A helical surface that mixes greasy side chains with charged and polar ones sets a binder two tasks at once: covering the hydrocarbon, and offering partners to any polar groups it buries along the way. The site considered here, on the FlgN protein from Eubacteriales, is such a surface, and the binder is a nanobody. All structures and binding effects described come from computation, and none was measured in a laboratory.

The target sequence is: MAELRGCEGVITIFKQIYETLQEYEKQTDAMSNADLETLQQALFVRNELIAKLEELRQQAEGVMELEMPEERQLLNDLTHGSYVSVPLDEQHKELQLIQRNVTVIKQRIVDKDKVISEQFKSQHMDSRRELEQLKMTRQKIGYYNSAVVGRATGQSLNKNL

The starting nanobody, our first baseline, is: QVQLVESGGGLVQAGGSLRLSCAASGFTLDDYLVWWYRQAPGKEREWVAAIFFEFGYTWYADSVKGRFTISRDNAKNTVYLQMNSLKPEDTAVYYCNVQDFLGPFARSGYWGQGTQVTVSA

Predicted starting complex, target first:
């Protein structure tokens, strides 16, 4: 982090965080109604972007640790979206706005993931229901066939209601 | 409270087999994607295999297709990596990673501590 310092350094890193989240959202959009191969590719790229987001967060923490205690606390509050009671100069306002944009894009991604997850589960739950119905039909056919071997016509011998 | 524990690593001769396990406690894997990664000394971490735990769909890196099999046991909340026809280039620390299908912004993912696999010539 040789040249990144102060609030401007944190702003630079958070712009990269936002750009990385934009790429993450692009991969999320590609997952909608995708086949399994396309879905797998998008999930793989997203997992790599998570690692990049973790690295960028660590870089920002490193920059903040170099600051005096009051500025360190202010930067920490701003980058976590915490309430700040002091008037902000233009540079700290810029960081606050970037963090708000980060919060919004993360929530948008979560909402999209919920829709995609429900689509995926619905598509594959129907296949599972069909297989279960075939299993139940097989059991009934087997039951009737075994009844020829050992049962009176028309009624199961051991019924409780 | 939440734990993800890999096991099953060890020393094996080329051509041999090992089965790795990744057991989760404190949460269920039902909504998770489970990834196996490996990292050899001096190399970048590379993806090996993945499974949708609830549905059982699987994917493999080209370098391990036909030799490795990822599977799950829902009752034990555990994922396995069966590694057959092992080669010296498979030598690495193997890591289990879990990521919520809803992504990390709704729920955190987890990494295990890793298990060493060493394949001797």
């Amino acid at each position: 982090m040789a040249e990144l310092r102060g609030c401007e350094g944190v702003i630079t890193i958070f712009k990269q965080i936002y750009e990385t989240l934009q790429e993450y959202e692009k991969q999320t959009d590609a997952m909608s109604n995708a086949d399994l191969e396309t879905l797998q590719q998008a999930l793989f790229v997203r997992n790599e972007l998570i690692a990049k987001l973790e690295e960028l967060r660590q870089q920002a923490e490193g920059v903040m640790e170099l600051e005096m205690p009051e500025e360190r606390q202010l930067l920490n509050d701003l980058t976590h979206g915490s309430y700040v009671s002091v008037p902000l100069d233009e540079q700290h306002k810029e960081l606050q706005l970037i963090q708000r944009n980060v919060t919004v894009i993360k929530q948008r991604i979560v909402d999209k993931d919920k829709v995609i997850s429900e689509q995926f589960k619905s598509q594959h739950m129907d296949s599972r229901r069909e297989l279960e119905q075939l299993k139940m039909t097989r059991q009934k056919i087997g039951y009737y066939n075994s009844a020829v071997v050992g049962r009176a016509t028309g009624q199961s011998l051991n019924k409780n209601l | 409270q939440v734990q993800l524990v890999e096991s099953g690593g060890g020393l094996v001769q080329a051509g041999g087999s090992l089965r790795l396990s990744c057991a989760a406690s404190g949460f269920t894997l039902d909504d998770y994607l489970v990834w196996w990664y490996r990292q050899a000394p001096g190399k970048e971490r590379e993806w090996v295999a993945a499974i949708f735990f609830e549905f059982g769909y699987t994917w493999y890196a080209d370098s391990v297709k036909g030799r490795f099999t990822i599977s799950r046991d829902n009752a034990k909340n555990t994922v396995y990596l069966q590694m057959n026809s092992l080669k010296p280039e498979d030598t690495a620390v193997y890591y289990c990673n879990v990521q919520d299908f809803l992504g990390p912004f709704a729920r955190s993912g987890y990494w295990g501590q890793g298990t060493q696999v060493t394949v001797s010539a």

Numbering runs sequentially along each chain, without an antibody scheme. Mutations are always in the binder, and target residues are identified as such.

What happens when the first round applies Y57T/Q99L? The pair comes out behind in the prediction. In CDR2, Y57 lies against target L36, F120 and H124 and hydrogen-bonds to the histidine, whereas threonine keeps only a contact with H124. In CDR3, L99 trades target N47 for L43 and F44, and the pose shifts. Losing the ring's reach is a plausible cost, though either mutation could be responsible.

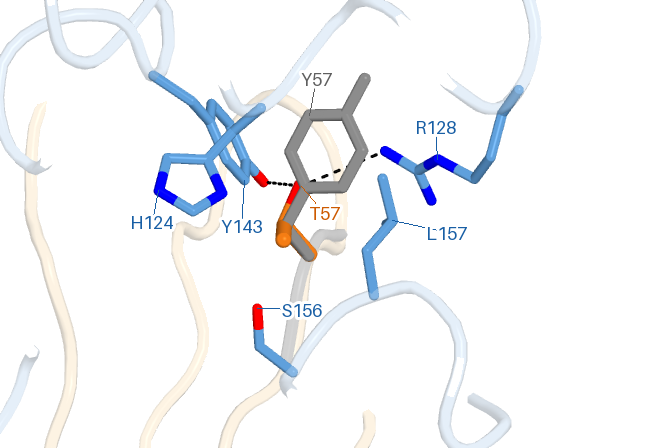
Y57T near target H124 and R128, with the old binder laid onto the new pose; in close-ups the old side chain is gray, the new one orange and the target blue. The close-ups each come from a single predicted structure, whose polar contacts are dashed; the description keeps to bonds found in a majority of the models.

How does F55I/F101Y fare? It is predicted to weaken binding greatly, and the complex cannot be modelled reliably. F55 in CDR2 normally covers target F120, K121, H124 and R128, while F101 in CDR3 meets target L43 and S117. Isoleucine gives up a broad flat face, and tyrosine may push a hydroxyl into greasy surroundings.

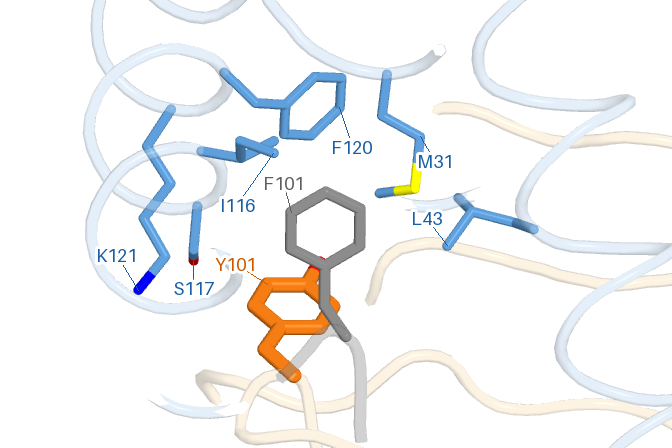
F101Y among target M31, L43, I116, S117 and F120.

What does G103T/A106D do in CDR3? It is predicted to strengthen binding and becomes the baseline. G103 only grazes target R46 and D113. In a shifted pose, T103 rests against target Y24 and hydrogen-bonds to Y24, R46 and D113, with its backbone also bonding to D113. Position 106 makes no lasting contact before or after, so the likelier source of the gain is threonine, whose hydroxyl can both donate and accept hydrogen bonds.

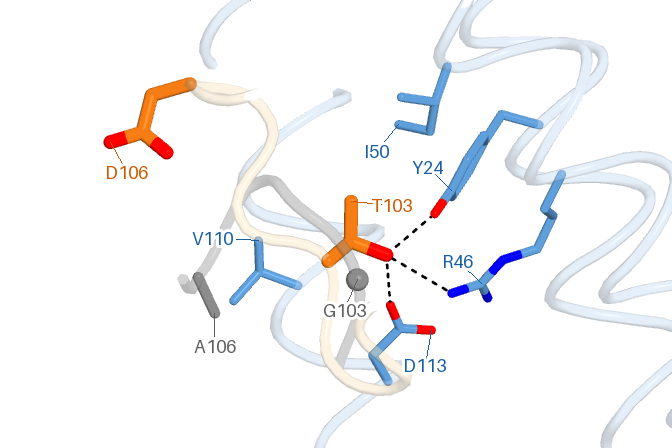
G103T/A106D, with target Y24, R46 and D113.

Does E54K/L102I change the picture? Predicted binding stays about level, and neither mutation is kept. I102 adds target K114 to the D113 contact that leucine makes. In CDR2, the previously unengaged position 54 now brings a positive charge near target K121, and binder Y57 loses its hold on target H124. A gain and a loss may be cancelling.

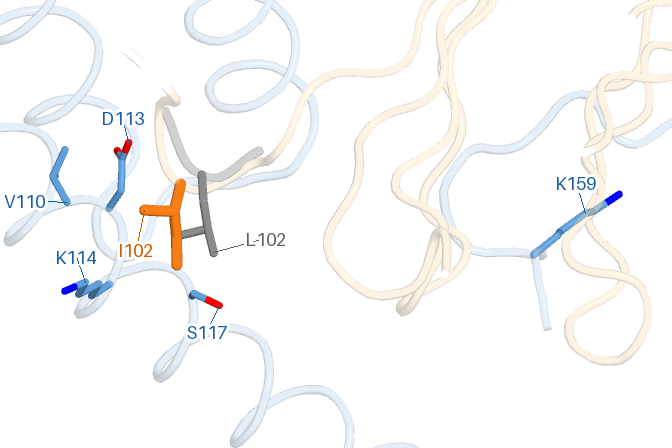
L102I beside target D113 and K114.

What follows from G26R/Y57W? Affinity is expected to fall sharply. Position 26 in CDR1 has no stable contact either way. W57 keeps target F120 and H124 and reaches K121 and M125, but gives up L36 and the hydrogen bond to H124. Binder L33, W47 and W59 also lose interactions, suggesting that the larger ring displaces the nanobody.

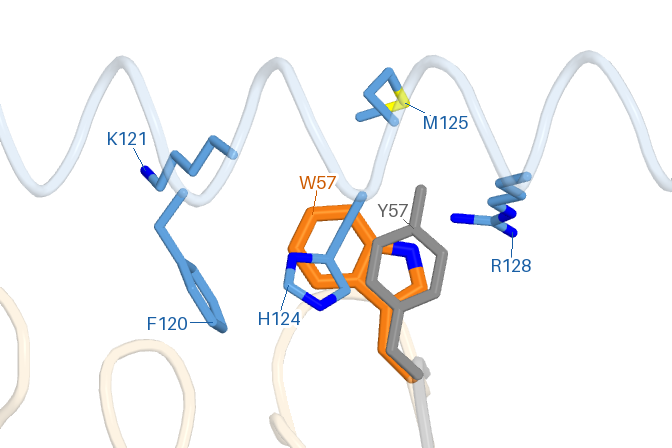
Y57W near target F120, K121, H124 and M125, with the old binder laid onto the new pose.

Where does F27Y/F101L land? It lands far behind in the prediction, without a dependable pose. F27 in CDR1 has no regular target partner, but F101 now touches target M31, L43, I116 and S117, and its backbone hydrogen-bonds to R46. Leucine is hydrophobic too, so if position 101 is the cause, size and shape matter as well as greasiness.

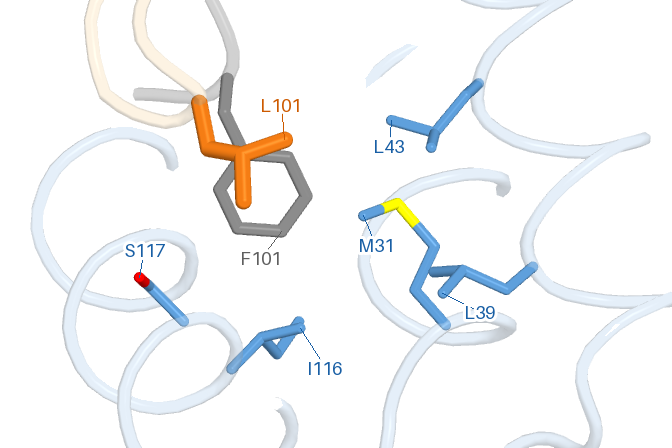
F101L among target M31, L39, L43 and I116.

What about Y57F/L102I? This pair is expected to enhance affinity, and it joins the baseline. F57 gives up the hydrogen bond to target H124 but retains contact with L36, F120 and H124 and adds L157. I102 again spans target D113 and K114, while binder F101 leaves target L43 as the pose adjusts. Taken with the threonine and tryptophan results, this suggests that position 57 needs a six-membered ring more than a hydroxyl, though isoleucine may share the credit.

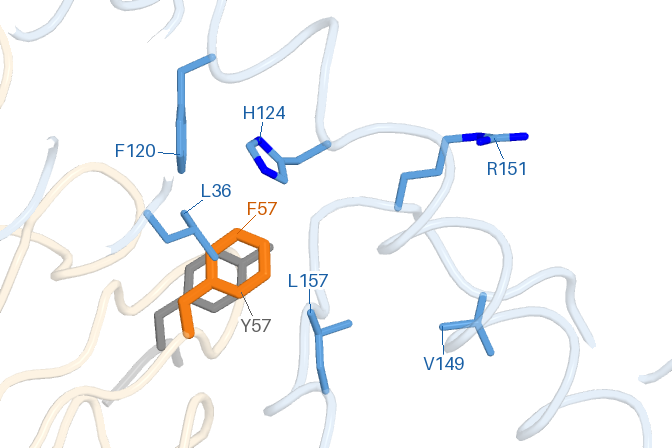
Y57F with target L36, F120, H124 and L157.

How does CDR2 take F55V/G56T? The prediction puts it far behind. V55 reaches only target H124, abandoning F120, K121 and R128, and T56 merely brushes target S127 where glycine had no steady partner. Binder L33, Y37 and W59 lose interactions too. Valine is probably too small to stand in for the ring, and threonine may strain the loop.

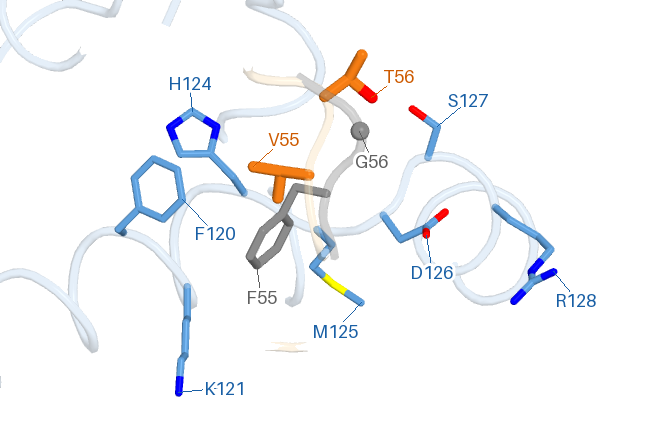
F55V/G56T near target F120, K121, H124, S127 and R128.

What comes of I102L/T103Q? Predicted binding weakens greatly, and the nanobody adopts a different pose. L102 only skims the target around D113 and K114, while Q103 loses the hydrogen bonds to target Y24, R46 and D113 and just grazes K159. Leucine served at 102 in earlier baselines, so suspicion falls on glutamine, which may be too long for threonine's niche.

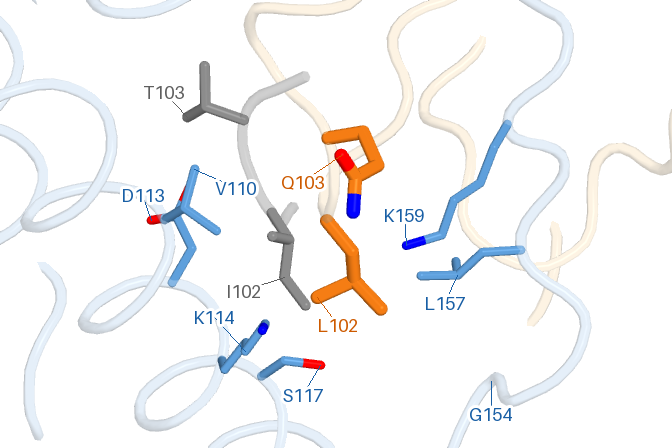
I102L/T103Q with target D113, K114 and K159.

What is the effect of D31E/G56F? It is expected to reduce affinity severely, and no trustworthy pose emerges. D31 in CDR1 has only a glancing contact with target K121, and G56 has no steady one, so the contacts do not explain the result. Glycine may permit a backbone shape that phenylalanine resists.

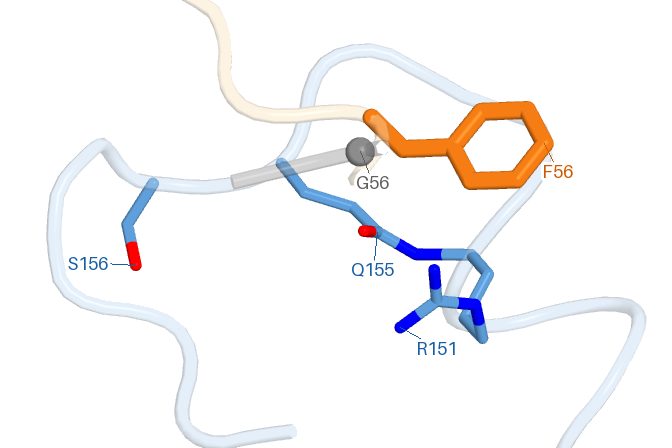
G56F near target R151, Q155 and S156.

How does G56R/D100S compare with the baseline? It comes out behind in the prediction. R56 gains a faint contact with target H124, and S100 in CDR3 loses aspartate's faint contact with target R46. Elsewhere, binder W35, Y37 and W47 give up contacts with target Q40 or F44, while others form at target L39 and L43. The cost may lie in this rearrangement.

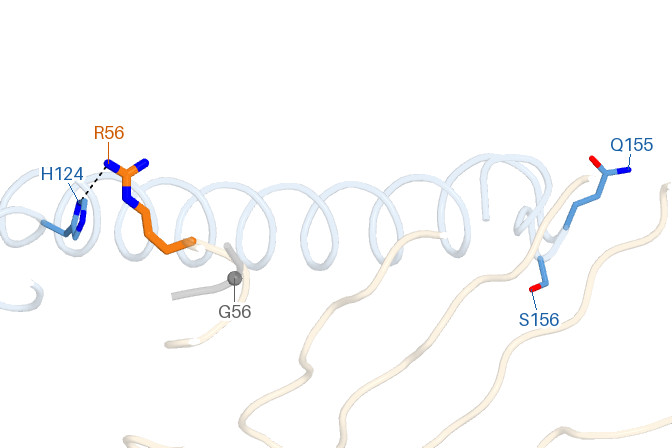
G56R near target H124, Q155 and S156.

What does CDR3 make of N97R/S108K? The pair is predicted to weaken binding substantially. R97 preserves asparagine's hydrogen bond to target N47, and K108 loses serine's light touch on target E54. The pose shifts, pulling binder W35 off target Q40 and L43, and binder Y37 off target F44. Keeping the bond with a much longer side chain may force its neighbors to move.

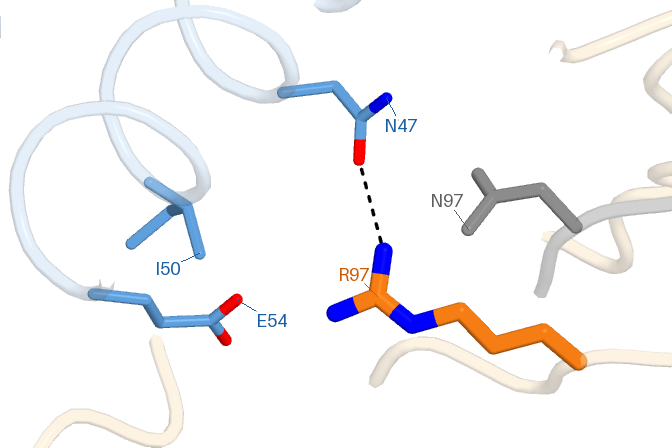
N97R beside target N47, I50 and E54.

What results from E54R/F105P? Expected affinity drops steeply, with no reliable pose. In this baseline, binder E54 forms a salt bridge with target R128, which arginine would turn into a repulsion. F105 in CDR3 nestles among target L21, Y24, K106, I109 and V110, a space that proline could hardly fill. Either change could be enough.

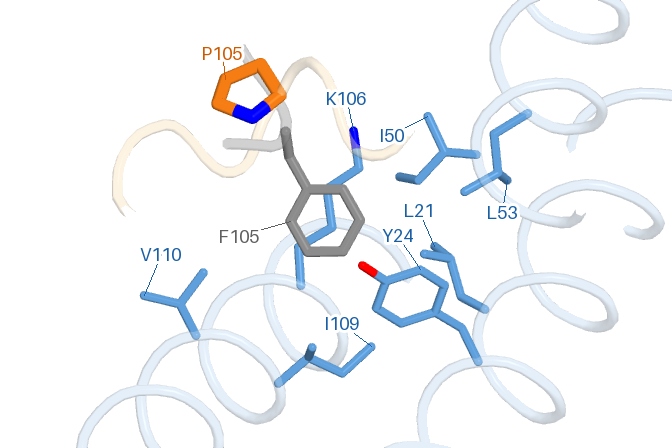
F105P among target L21, Y24, I109 and V110, with the variant laid onto the earlier design's pose.

What happens with L33Y/N97Y? The design falls far behind in the prediction and cannot be placed with confidence. L33 in CDR1 ordinarily sits against target L43, and N97 hydrogen-bonds to target N47. Tyrosines at both positions may crowd a surface that the smaller residues already reach.

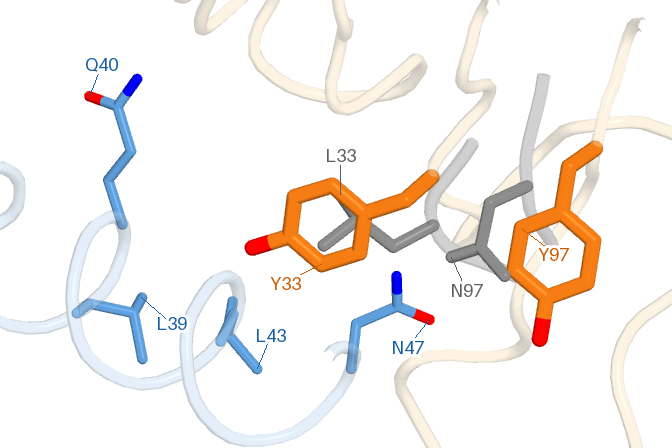
L33Y/N97Y near target L39, Q40, L43 and N47.

How does F55I/T58K perform? It is predicted to bind much more weakly, and its pose is uncertain. T58 in CDR2 only brushes target N158, whereas F55 spans target F120, K121, H124 and R128. F55I has now fared badly with different partners, which points toward the missing ring.

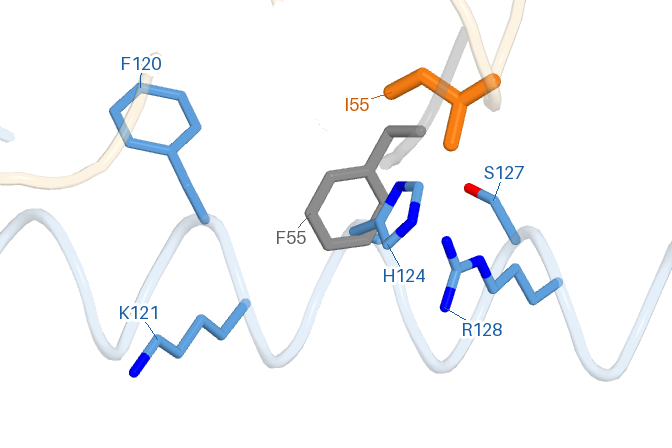
F55I with target F120, K121, H124 and R128.

Where does Q99T/F101P leave the design? It ends up far behind in the prediction, lacking a credible pose. Q99 lies along target L43 and N47 and hydrogen-bonds to the L43 backbone, which threonine may be too short to reach. F101 contacts target M31, L39, I116, S117 and F120, with a backbone hydrogen bond to R46. Proline removes the ring and constrains that backbone.

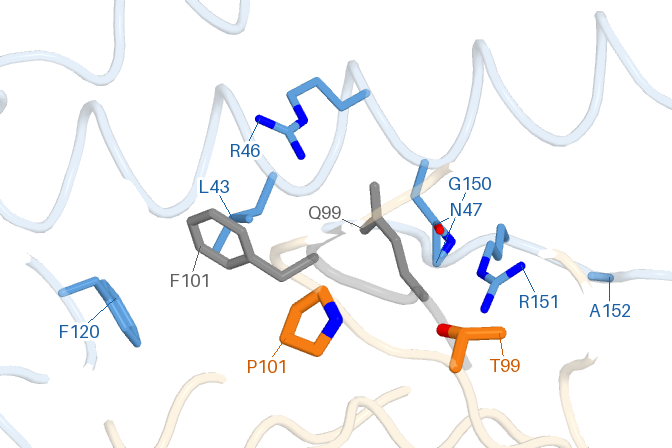
Q99T/F101P near target L43, R46, N47 and F120.

What does E54W/F55S bring? It brings a large predicted loss of affinity and no convincing pose. Tryptophan cannot form the salt bridge to target R128, and serine offers little to cover target F120, K121 and H124. An aromatic residue one position along apparently does not replace F55.

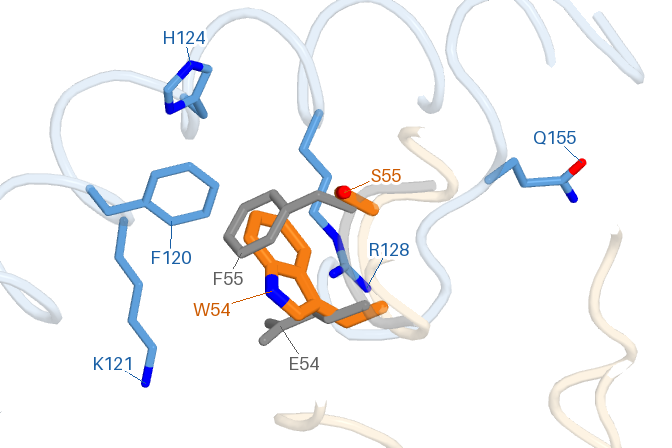
E54W/F55S near target F120, K121, H124 and R128, with the variant laid onto the earlier design's pose.

How does Q99M/T103D turn out? It is expected to reduce affinity greatly, again leaving the pose unresolved. Methionine lacks the amide with which Q99 can bond to the backbone of target L43. Aspartate at 103 might attract target R46, but it would also face the like charge of target D113, to which threonine hydrogen-bonds.

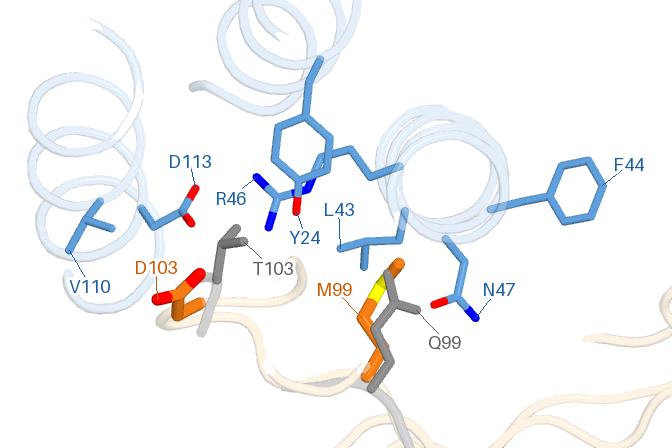
Q99M/T103D with target Y24, L43, R46 and D113, with the variant laid onto the earlier design's pose.

The best design overall is the baseline set in round seven, carrying Y57F/L102I/T103 in place of G103 and the accompanying A106D. It comes out far ahead of the start in the prediction, although its modelled interface is only moderately certain.

Its sequence is: QVQLVESGGGLVQAGGSLRLSCAASGFTLDDYLVWWYRQAPGKEREWVAAIFFEFGFTWYADSVKGRFTISRDNAKNTVYLQMNSLKPEDTAVYYCNVQDFITPFDRSGYWGQGTQVTVSA

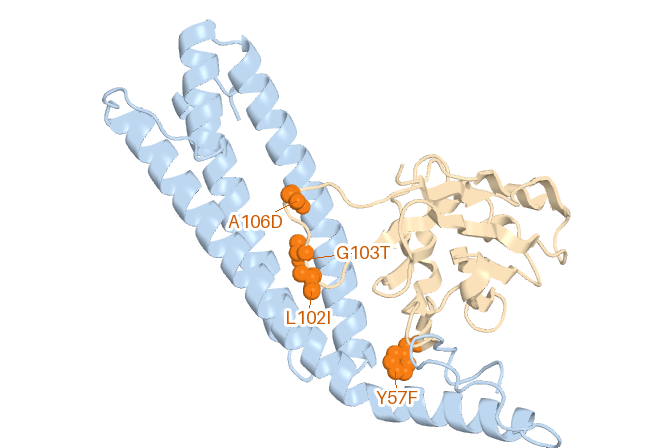
The whole final complex, with the target pale blue, the binder pale orange and side chains that differ from the start as orange spheres.

Because mutations came in pairs, individual preferences remain inferences. The predictions favor phenylalanines at binder positions 55 and 57 around target F120 and H124, at 101 against target M31, L39 and I116, and at 105 among target L21, Y24 and I109. They favor a small hydroxyl-bearing threonine at 103 between target Y24, R46 and D113, with isoleucine beside it at 102. They also support keeping the amides of binder N97 and Q99 near target N47 and L43, the acid of binder E54 opposite target R128, and glycine at 56. Binder L33, W35, Y37, W47 and W59 complete the modelled interface along the target stretch from L36 to N47. The changes to avoid, on these predictions, are replacing the phenylalanines with non-aromatic residues, enlarging 101 to tyrosine or 57 to tryptophan, adding bulk at 33, 56 or 97, and putting a longer or acidic side chain at 103.